# A nanobody against a bacteriophage HNH endonuclease

The starting design is a nanobody that sits against one helix, several loops and the proline-rich C-terminal tail of its target, a bacteriophage HNH endonuclease. All structures and binding effects here are computed estimates that only experiments could confirm.

Target sequence: MDYKSKRWLCLRDAILRRDGYRCREASRYGRNEMATTVHHVYPVDDFPGWQWCRWNLIAVSQQAHNSFHDRTTGKLTERGLAWQRRVIPPLDSPPPF

Starting nanobody: EVQLQASGGGLVQAGGSLRLSCAASRSISDFVAMGWYRQAPGKQRELVASITSVGITYYPDSVKGRFAISRDNAENTVYLQMNSLKPEDTAVYYCNTKLPRRPPFWGQGTQVTVSS

Modelled complex:
Amino acid sequence: MDYKSKRWLCLRDAILRRDGYRCREASRYGRNEMATTVHHVYPVDDFPGWQWCRWNLIAVSQQAHNSFHDRTTGKLTERGLAWQRRVIPPLDSPPPF
Amino acid sequence: EVQLQASGGGLVQAGGSLRLSCAASRSISDFVAMGWYRQAPGKQRELVASITSVGITYYPDSVKGRFAISRDNAENTVYLQMNSLKPEDTAVYYCNTKLPRRPPFWGQGTQVTVSS
């Protein structure tokens, strides 16, 4: 995905506005942190067909975003995987692989 | 780097059942997702079931309610239970798996033939 593309920047802004510019991970703990980025709950590298789906996107702080990926393996952490348990793909959205 | 062995195909009468197995050469707990596909002669390969690492399943309408995917981490195996089989389910069935940040790996196919 080209994260500098107009398509992505427009979608990113729409998701930030949808989520009130508040970090959805921090909100789960009762904290009000500013969202500065958008996270793919089902990562693009693994689910490329879901890269543009609004249901797959949440606004998060940079700290939350960093907490979803293991720096050594590149895999989702348990925090990242927990979001996949909360965000269920629509029934008519087959995995893109 | 990952070997997948699909088995359990065969000839079965309409209305019957088959259970396909896909054994992996490494722990399936490492997989992002696993899937079953089928391809009939002259047709495009289609997904018939998938399961993610967190247990989320998907089925197209053509098999929903008749097919069930499951996995057994202790046996490193993914299963496809196929019930109420129809002649249109006749195809070569393939399993695949997705490792993080890698292209999918595919197993060899197993023939399923459903006679009327």

Numbering runs sequentially along each chain, without an antibody scheme. The binder's CDR2 stretches from the target's helix (L81, Q84, R85) toward its tail, whose P95 and F97 meet the binder's framework. CDR1 and CDR3 flank the target's acidic loop (D45, D46, F47) and a nearby loop carrying K75. Each variant is compared with the parent sequence, the best design up to that point.

## CDR2 and CDR1 at the hydrophobic contacts

The first substitution is I56T, in CDR2, where the binder's isoleucine rests against the target's I88. Computationally, the variant binds less well than the parent sequence. It has no reliable placement on the target. The smaller, more polar threonine may give up useful hydrophobic contact, at least with these neighbors.

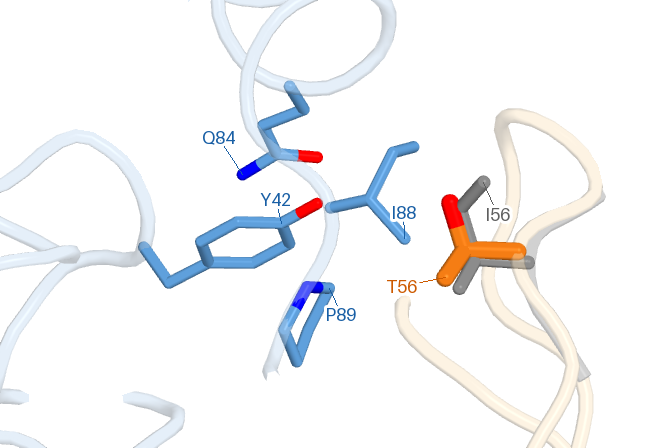
I56T near the target's Y42, Q84, I88 and P89, with the old side chain gray, the new one orange and target residues blue. In every panel, a dashed line is a polar contact in that particular model; the description keeps to bonds found in a majority of the models.

V32E and A33M come together in CDR1, where V32 lies against the target's D46 and F47, and A33 against its F97. Against the parent sequence, this variant loses heavily on predicted affinity, and its position is uncertain. Glutamate may repel the target's D46, or methionine may crowd a space that fits alanine.

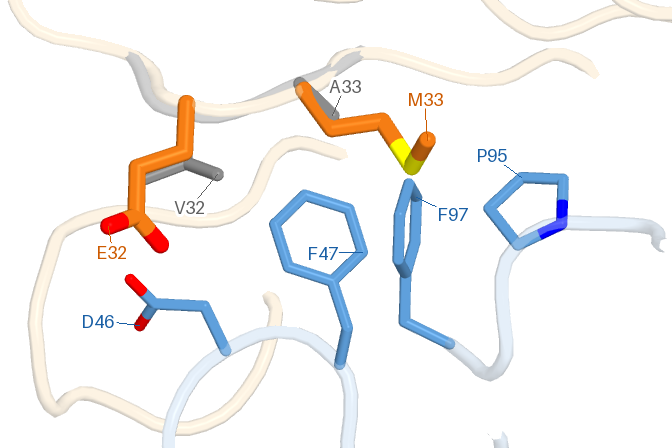
V32E and A33M, laid onto the earlier design's pose, with the target's D46, F47, P95 and F97.

V32A trims the same valine beside the target's D46 and F47. If we introduce it, predicted binding holds about steady, and the parent sequence stays. Alanine keeps both contacts, while the binder's K98 gains a hydrogen bond to the backbone of the target's D45. The extra bulk of valine seems dispensable.

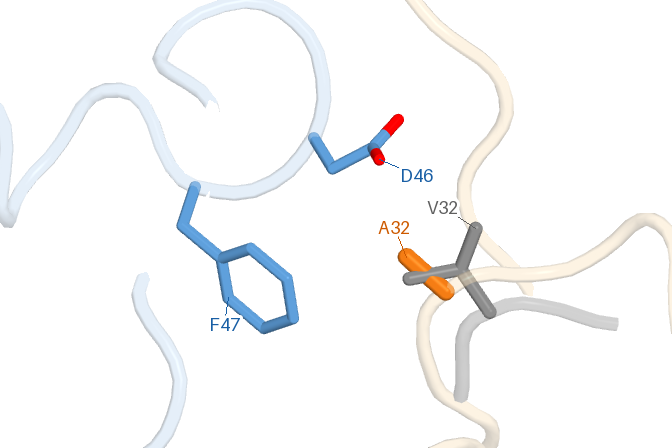
V32A beside the target's D46 and F47.

## CDR2 along the target's helix and tail

Y58A removes a CDR2 ring that lies on the target's P94 and P95, while N96D adds a charge to a CDR3 residue grazing the target's F97. Note that the pair weakens predicted affinity. No dependable arrangement emerges. A carboxylate beside a phenyl ring could be costly, but the two substitutions cannot be separated here.

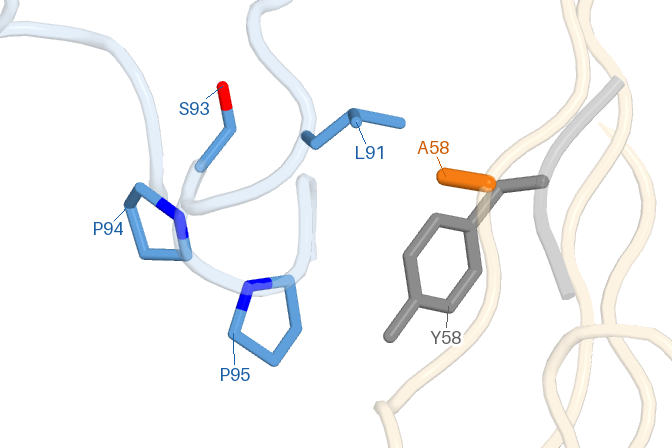
Y58A with the target's L91, S93, P94 and P95.

V54S changes the CDR2 valine that nestles against L81, Q84 and R85 of the target's helix. The predicted effect on binding is detrimental, and the binder no longer settles convincingly. Leucine and the aliphatic stems of glutamine and arginine offer a nonpolar surface, which a small, polar serine probably covers poorly.

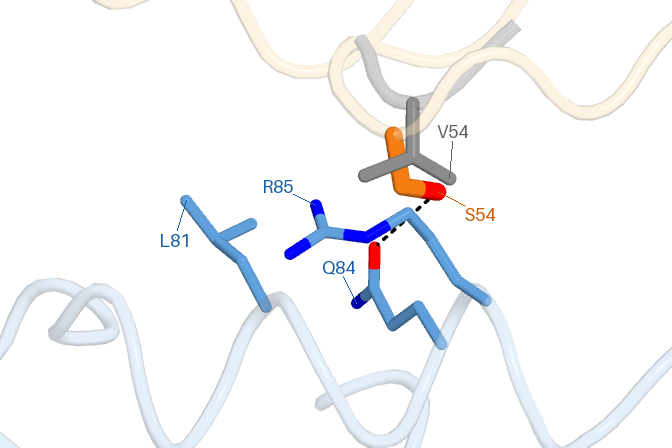
V54S against the target's L81, Q84 and R85.

V54K alters that same helix contact, together with K98N in CDR3, where lysine forms a salt bridge with the target's D46. Predicted affinity after these substitutions is greatly reduced, with no trustworthy structure of the complex. Either could be responsible: one puts a positive charge near the target's R85, and the other withdraws one from the acidic loop.

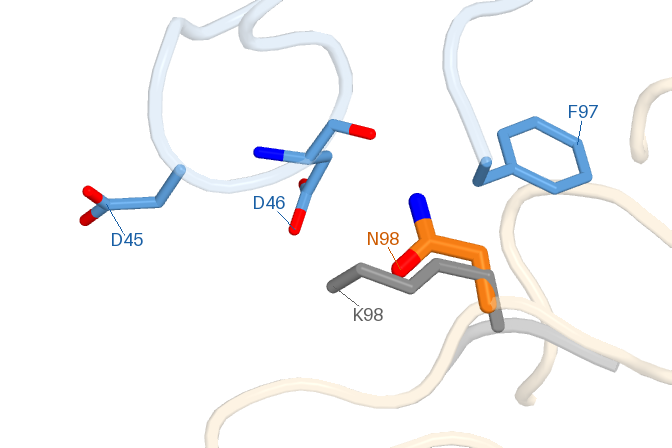
K98N, laid onto the earlier design's pose, with the target's D45, D46 and F97.

Y58F removes only the hydroxyl from the ring lying on the target's P94 and P95. Computationally, this binder performs comparably to the parent sequence, which is retained. The ring now meets the target's P89, L91 and S93. The binder's A33 and T52 gain contact with the target's F47 as V32 loses it, and the binder's N96 meets F97. The hydroxyl appears to contribute little.

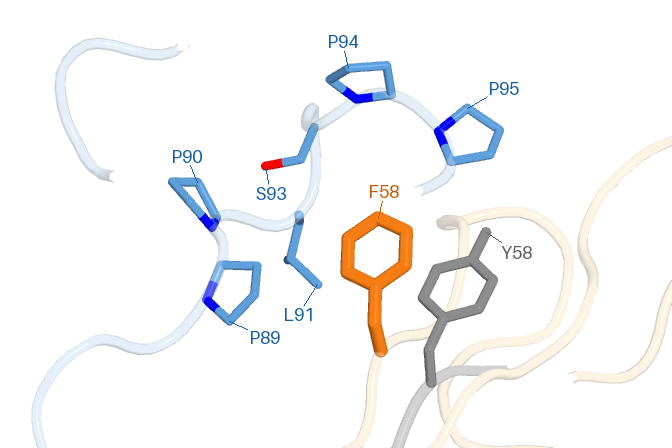
Y58F beside the target's tail from P89 to P95.

Y58N replaces that tyrosine on the target's P94 and P95 with a short amide. Against the parent sequence, the variant wins on predicted affinity and becomes the new parent. Asparagine only brushes the target's W50 and tail. Elsewhere, the binder's T52 reaches the target's F47, I56 reaches R85, and K98 trades its salt bridge with D46 for a hydrogen bond to the D45 backbone. Removing the ring may let the rest of the interface seat better.

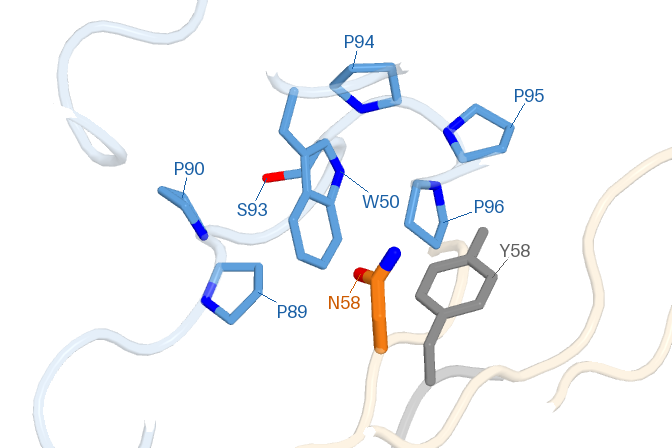
Y58N among the target's W50, P89, P90 and S93 to P96.

## CDR3 and its neighbors at the target's loops

S50T enlarges a CDR2 serine touching the target's P96, and P100R replaces a CDR3 proline that now just skims the target's D46. If we introduce both, we see tighter predicted binding, and both are carried forward.

Threonine keeps the P96 contact. Arginine lies along the target's G74 and K75 and hydrogen-bonds to the backbone of T73 and G74. The binder's R101 gains a salt bridge to the target's D45 while losing a backbone hydrogen bond to D46, and V32 leaves F47. Arginine's reach toward backbone carbonyls is a plausible explanation, although threonine may share the credit.

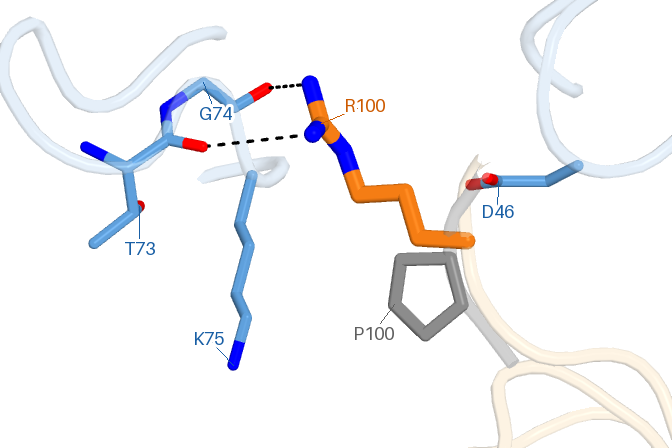
P100R with the target's D46, T73, G74 and K75.

I56S shrinks the isoleucine now touching the target's R85, I88 and P89. It comes with R101S, at an arginine that holds the target's D45 by a salt bridge and a backbone hydrogen bond. Note that predicted affinity weakens. S56 makes only glancing contacts, S101 keeps just a backbone hydrogen bond to the target's D46, and R100 loses its bond to T73. Both serines are probably too short to replace the lost interactions.

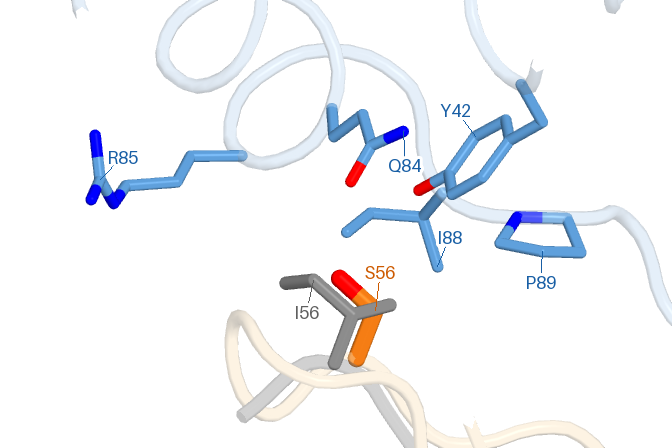
I56S near the target's Y42, Q84, R85, I88 and P89.

K98Y and R100D both fall in CDR3. K98 bonds to the backbone of the target's D45 and lies against D46 and F97, while R100 engages T73 to K75. The predicted effect is strongly detrimental, leaving the binding mode unresolved. Removing two positive charges and adding a negative one likely suits the acidic loop badly.

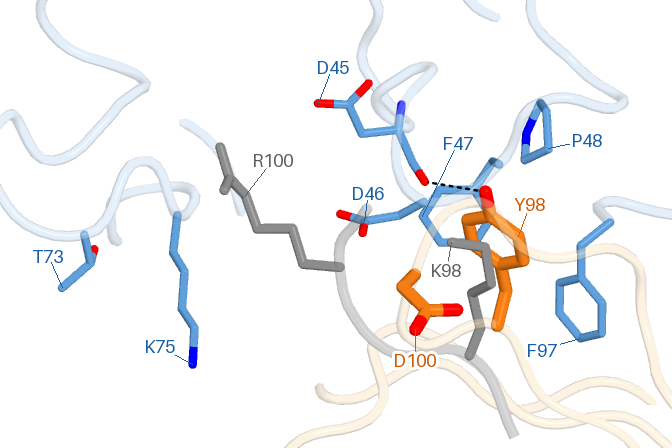
K98Y and R100D with the target's D45 to P48, T73, K75 and F97.

T50R places a long, charged side chain where threonine meets the target's P96, and K98P replaces the lysine between the target's acidic loop and F97. Predicted affinity after the pair is sharply reduced, and no credible placement results. Arginine may crowd the tail, while proline cannot donate lysine's hydrogen bond and may distort CDR3.

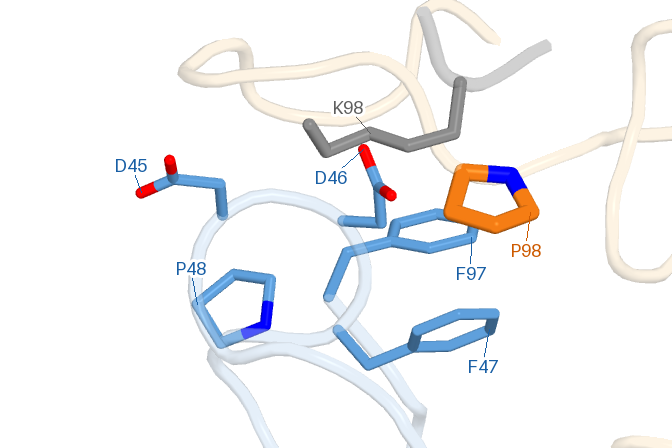
K98P near the target's D45 to P48 and F97.

K98H changes only the lysine that touches the target's D45, D46 and F97. Computationally, the variant binds far less well than the parent sequence, and its orientation is uncertain. This isolates position 98 as sensitive. Histidine is shorter, stiffer and mostly uncharged at neutral pH, so it probably cannot reproduce lysine's fit.

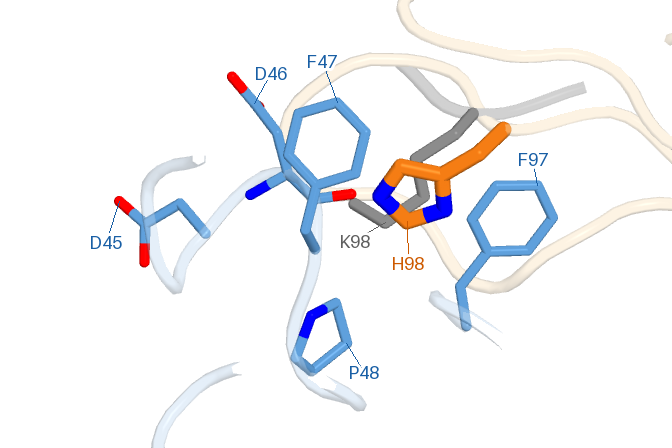
K98H near the target's D45 to P48 and F97.

V32N makes the CDR1 contact with the target's D46 polar, and R101N replaces the arginine paired with its D45. Against the parent sequence, this variant loses by a wide margin on predicted affinity. N32 hydrogen-bonds to D46, but N101 hardly reaches D45, and R100 slips off the target's K75. The new hydrogen bond may be poor compensation for the salt bridge, though neither substitution is tested alone.

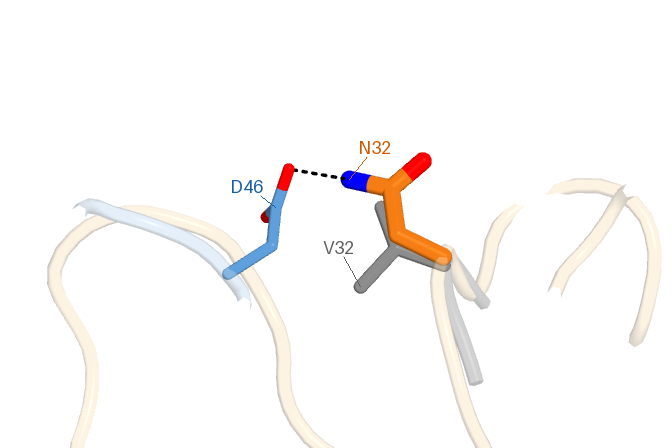
V32N beside the target's D46.

## CDR2 and CDR3 around the target's tail

I56T returns, now with N58A. In the parent sequence, I56 touches the target's R85, I88 and P89, while N58 sits loosely by its W50, P89 and P90. If we introduce this pair, predicted binding tightens, and the variant becomes the parent sequence.

T56 hydrogen-bonds to the target's Y42 while keeping R85 and I88, and A58 rests on P89. The binder's Y59 gains a backbone-to-backbone hydrogen bond with the target's D92, although this comes with the binder's D61 lying near that like charge. I56T was unfavorable beside Y58, so context matters: a small residue at 58 may let this strand approach the target and bring the threonine hydroxyl within reach.

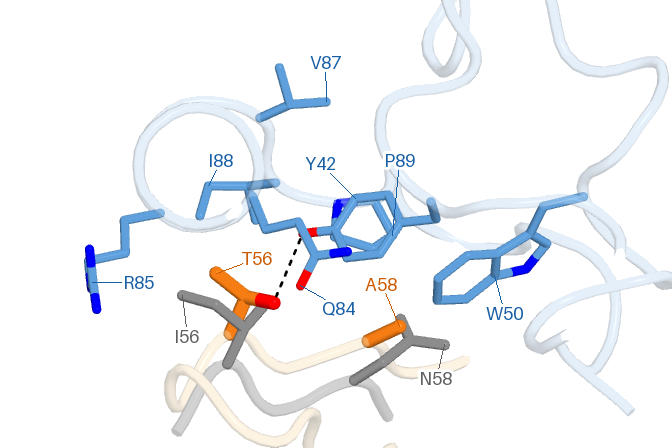
I56T and N58A with the target's Y42, W50, Q84, R85 and V87 to P89.

K98H is tried on this new parent, whose lysine still bonds to the target's D45 backbone and touches D46 and F97. Note that predicted affinity again weakens greatly. Histidine bonds to the D46 backbone instead, and R100 gains a salt bridge to D46. However, the binder's A33 loses the target's F47, and Y37 loses its hydrogen bond to the F97 backbone. Accommodating the ring seems to disturb the surrounding contacts.

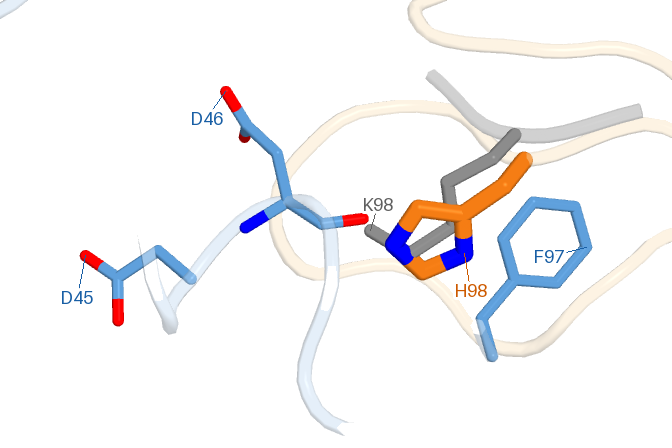
K98H with the target's D45, D46 and F97.

A58W puts a large ring where alanine meets the target's P89, and P104R replaces a CDR3 proline resting on the target's F97. The predicted effect on binding is severely detrimental, with no well-defined complex. Tryptophan may push the tail away, or arginine may spoil a compact nonpolar contact.

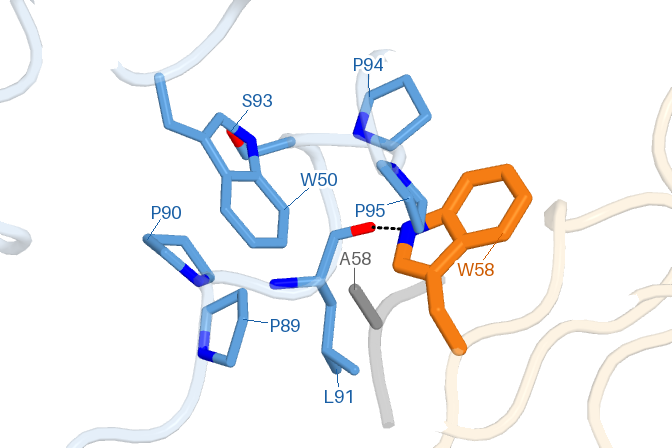
A58W with the target's W50 and its tail from P89 to P95.

K98H and P104R together change two residues flanking the target's F97, with the lysine also touching D45 and D46. Predicted affinity after the pair is much reduced, and the binder has no reliable position. Since K98H alone is already very costly, this says little about P104R.

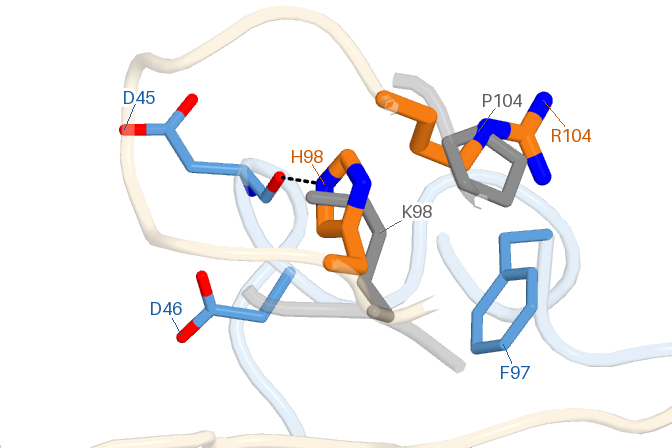
K98H and P104R with the target's D45, D46 and F97.

## What this target wants from a binder

The best design carries S50T, I56T, Y58A and P100R. It is predicted to bind far better than the start, with a confidently modelled interface.

Final nanobody: EVQLQASGGGLVQAGGSLRLSCAASRSISDFVAMGWYRQAPGKQRELVATITSVGTTAYPDSVKGRFAISRDNAENTVYLQMNSLKPEDTAVYYCNTKLRRRPPFWGQGTQVTVSS

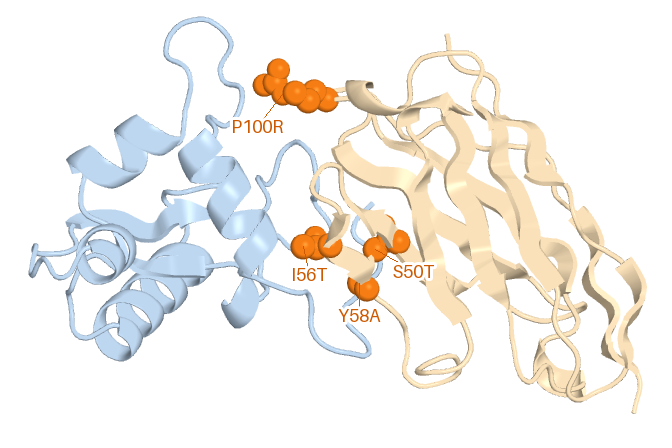
The whole final complex, with the target pale blue, the binder pale orange and side chains that differ from the start as orange spheres.

At the target's acidic loop, the predictions favor long, positive side chains in CDR3. K98 has the clearest support, since every variant replacing it fares far worse. Arginines at 100 and 101 also appear useful, though they are only changed alongside other positions, and R101 is not among the final model's contacts.

Along the helix and tail, the predictions favor compact side chains in CDR2: nonpolar V54 against the target's L81, T50 against its P96, and T56 bonding to its Y42 when paired with a small residue at 58. Valine or alanine serves at 32, and the binder's A33, Y37 and P104 surround the target's terminal F97.

The predictions argue against serine at 54 and histidine at 98. Less certainly, because they come from paired substitutions, they discourage acidic residues facing the target's D45 and D46, and large or charged additions beside its tail.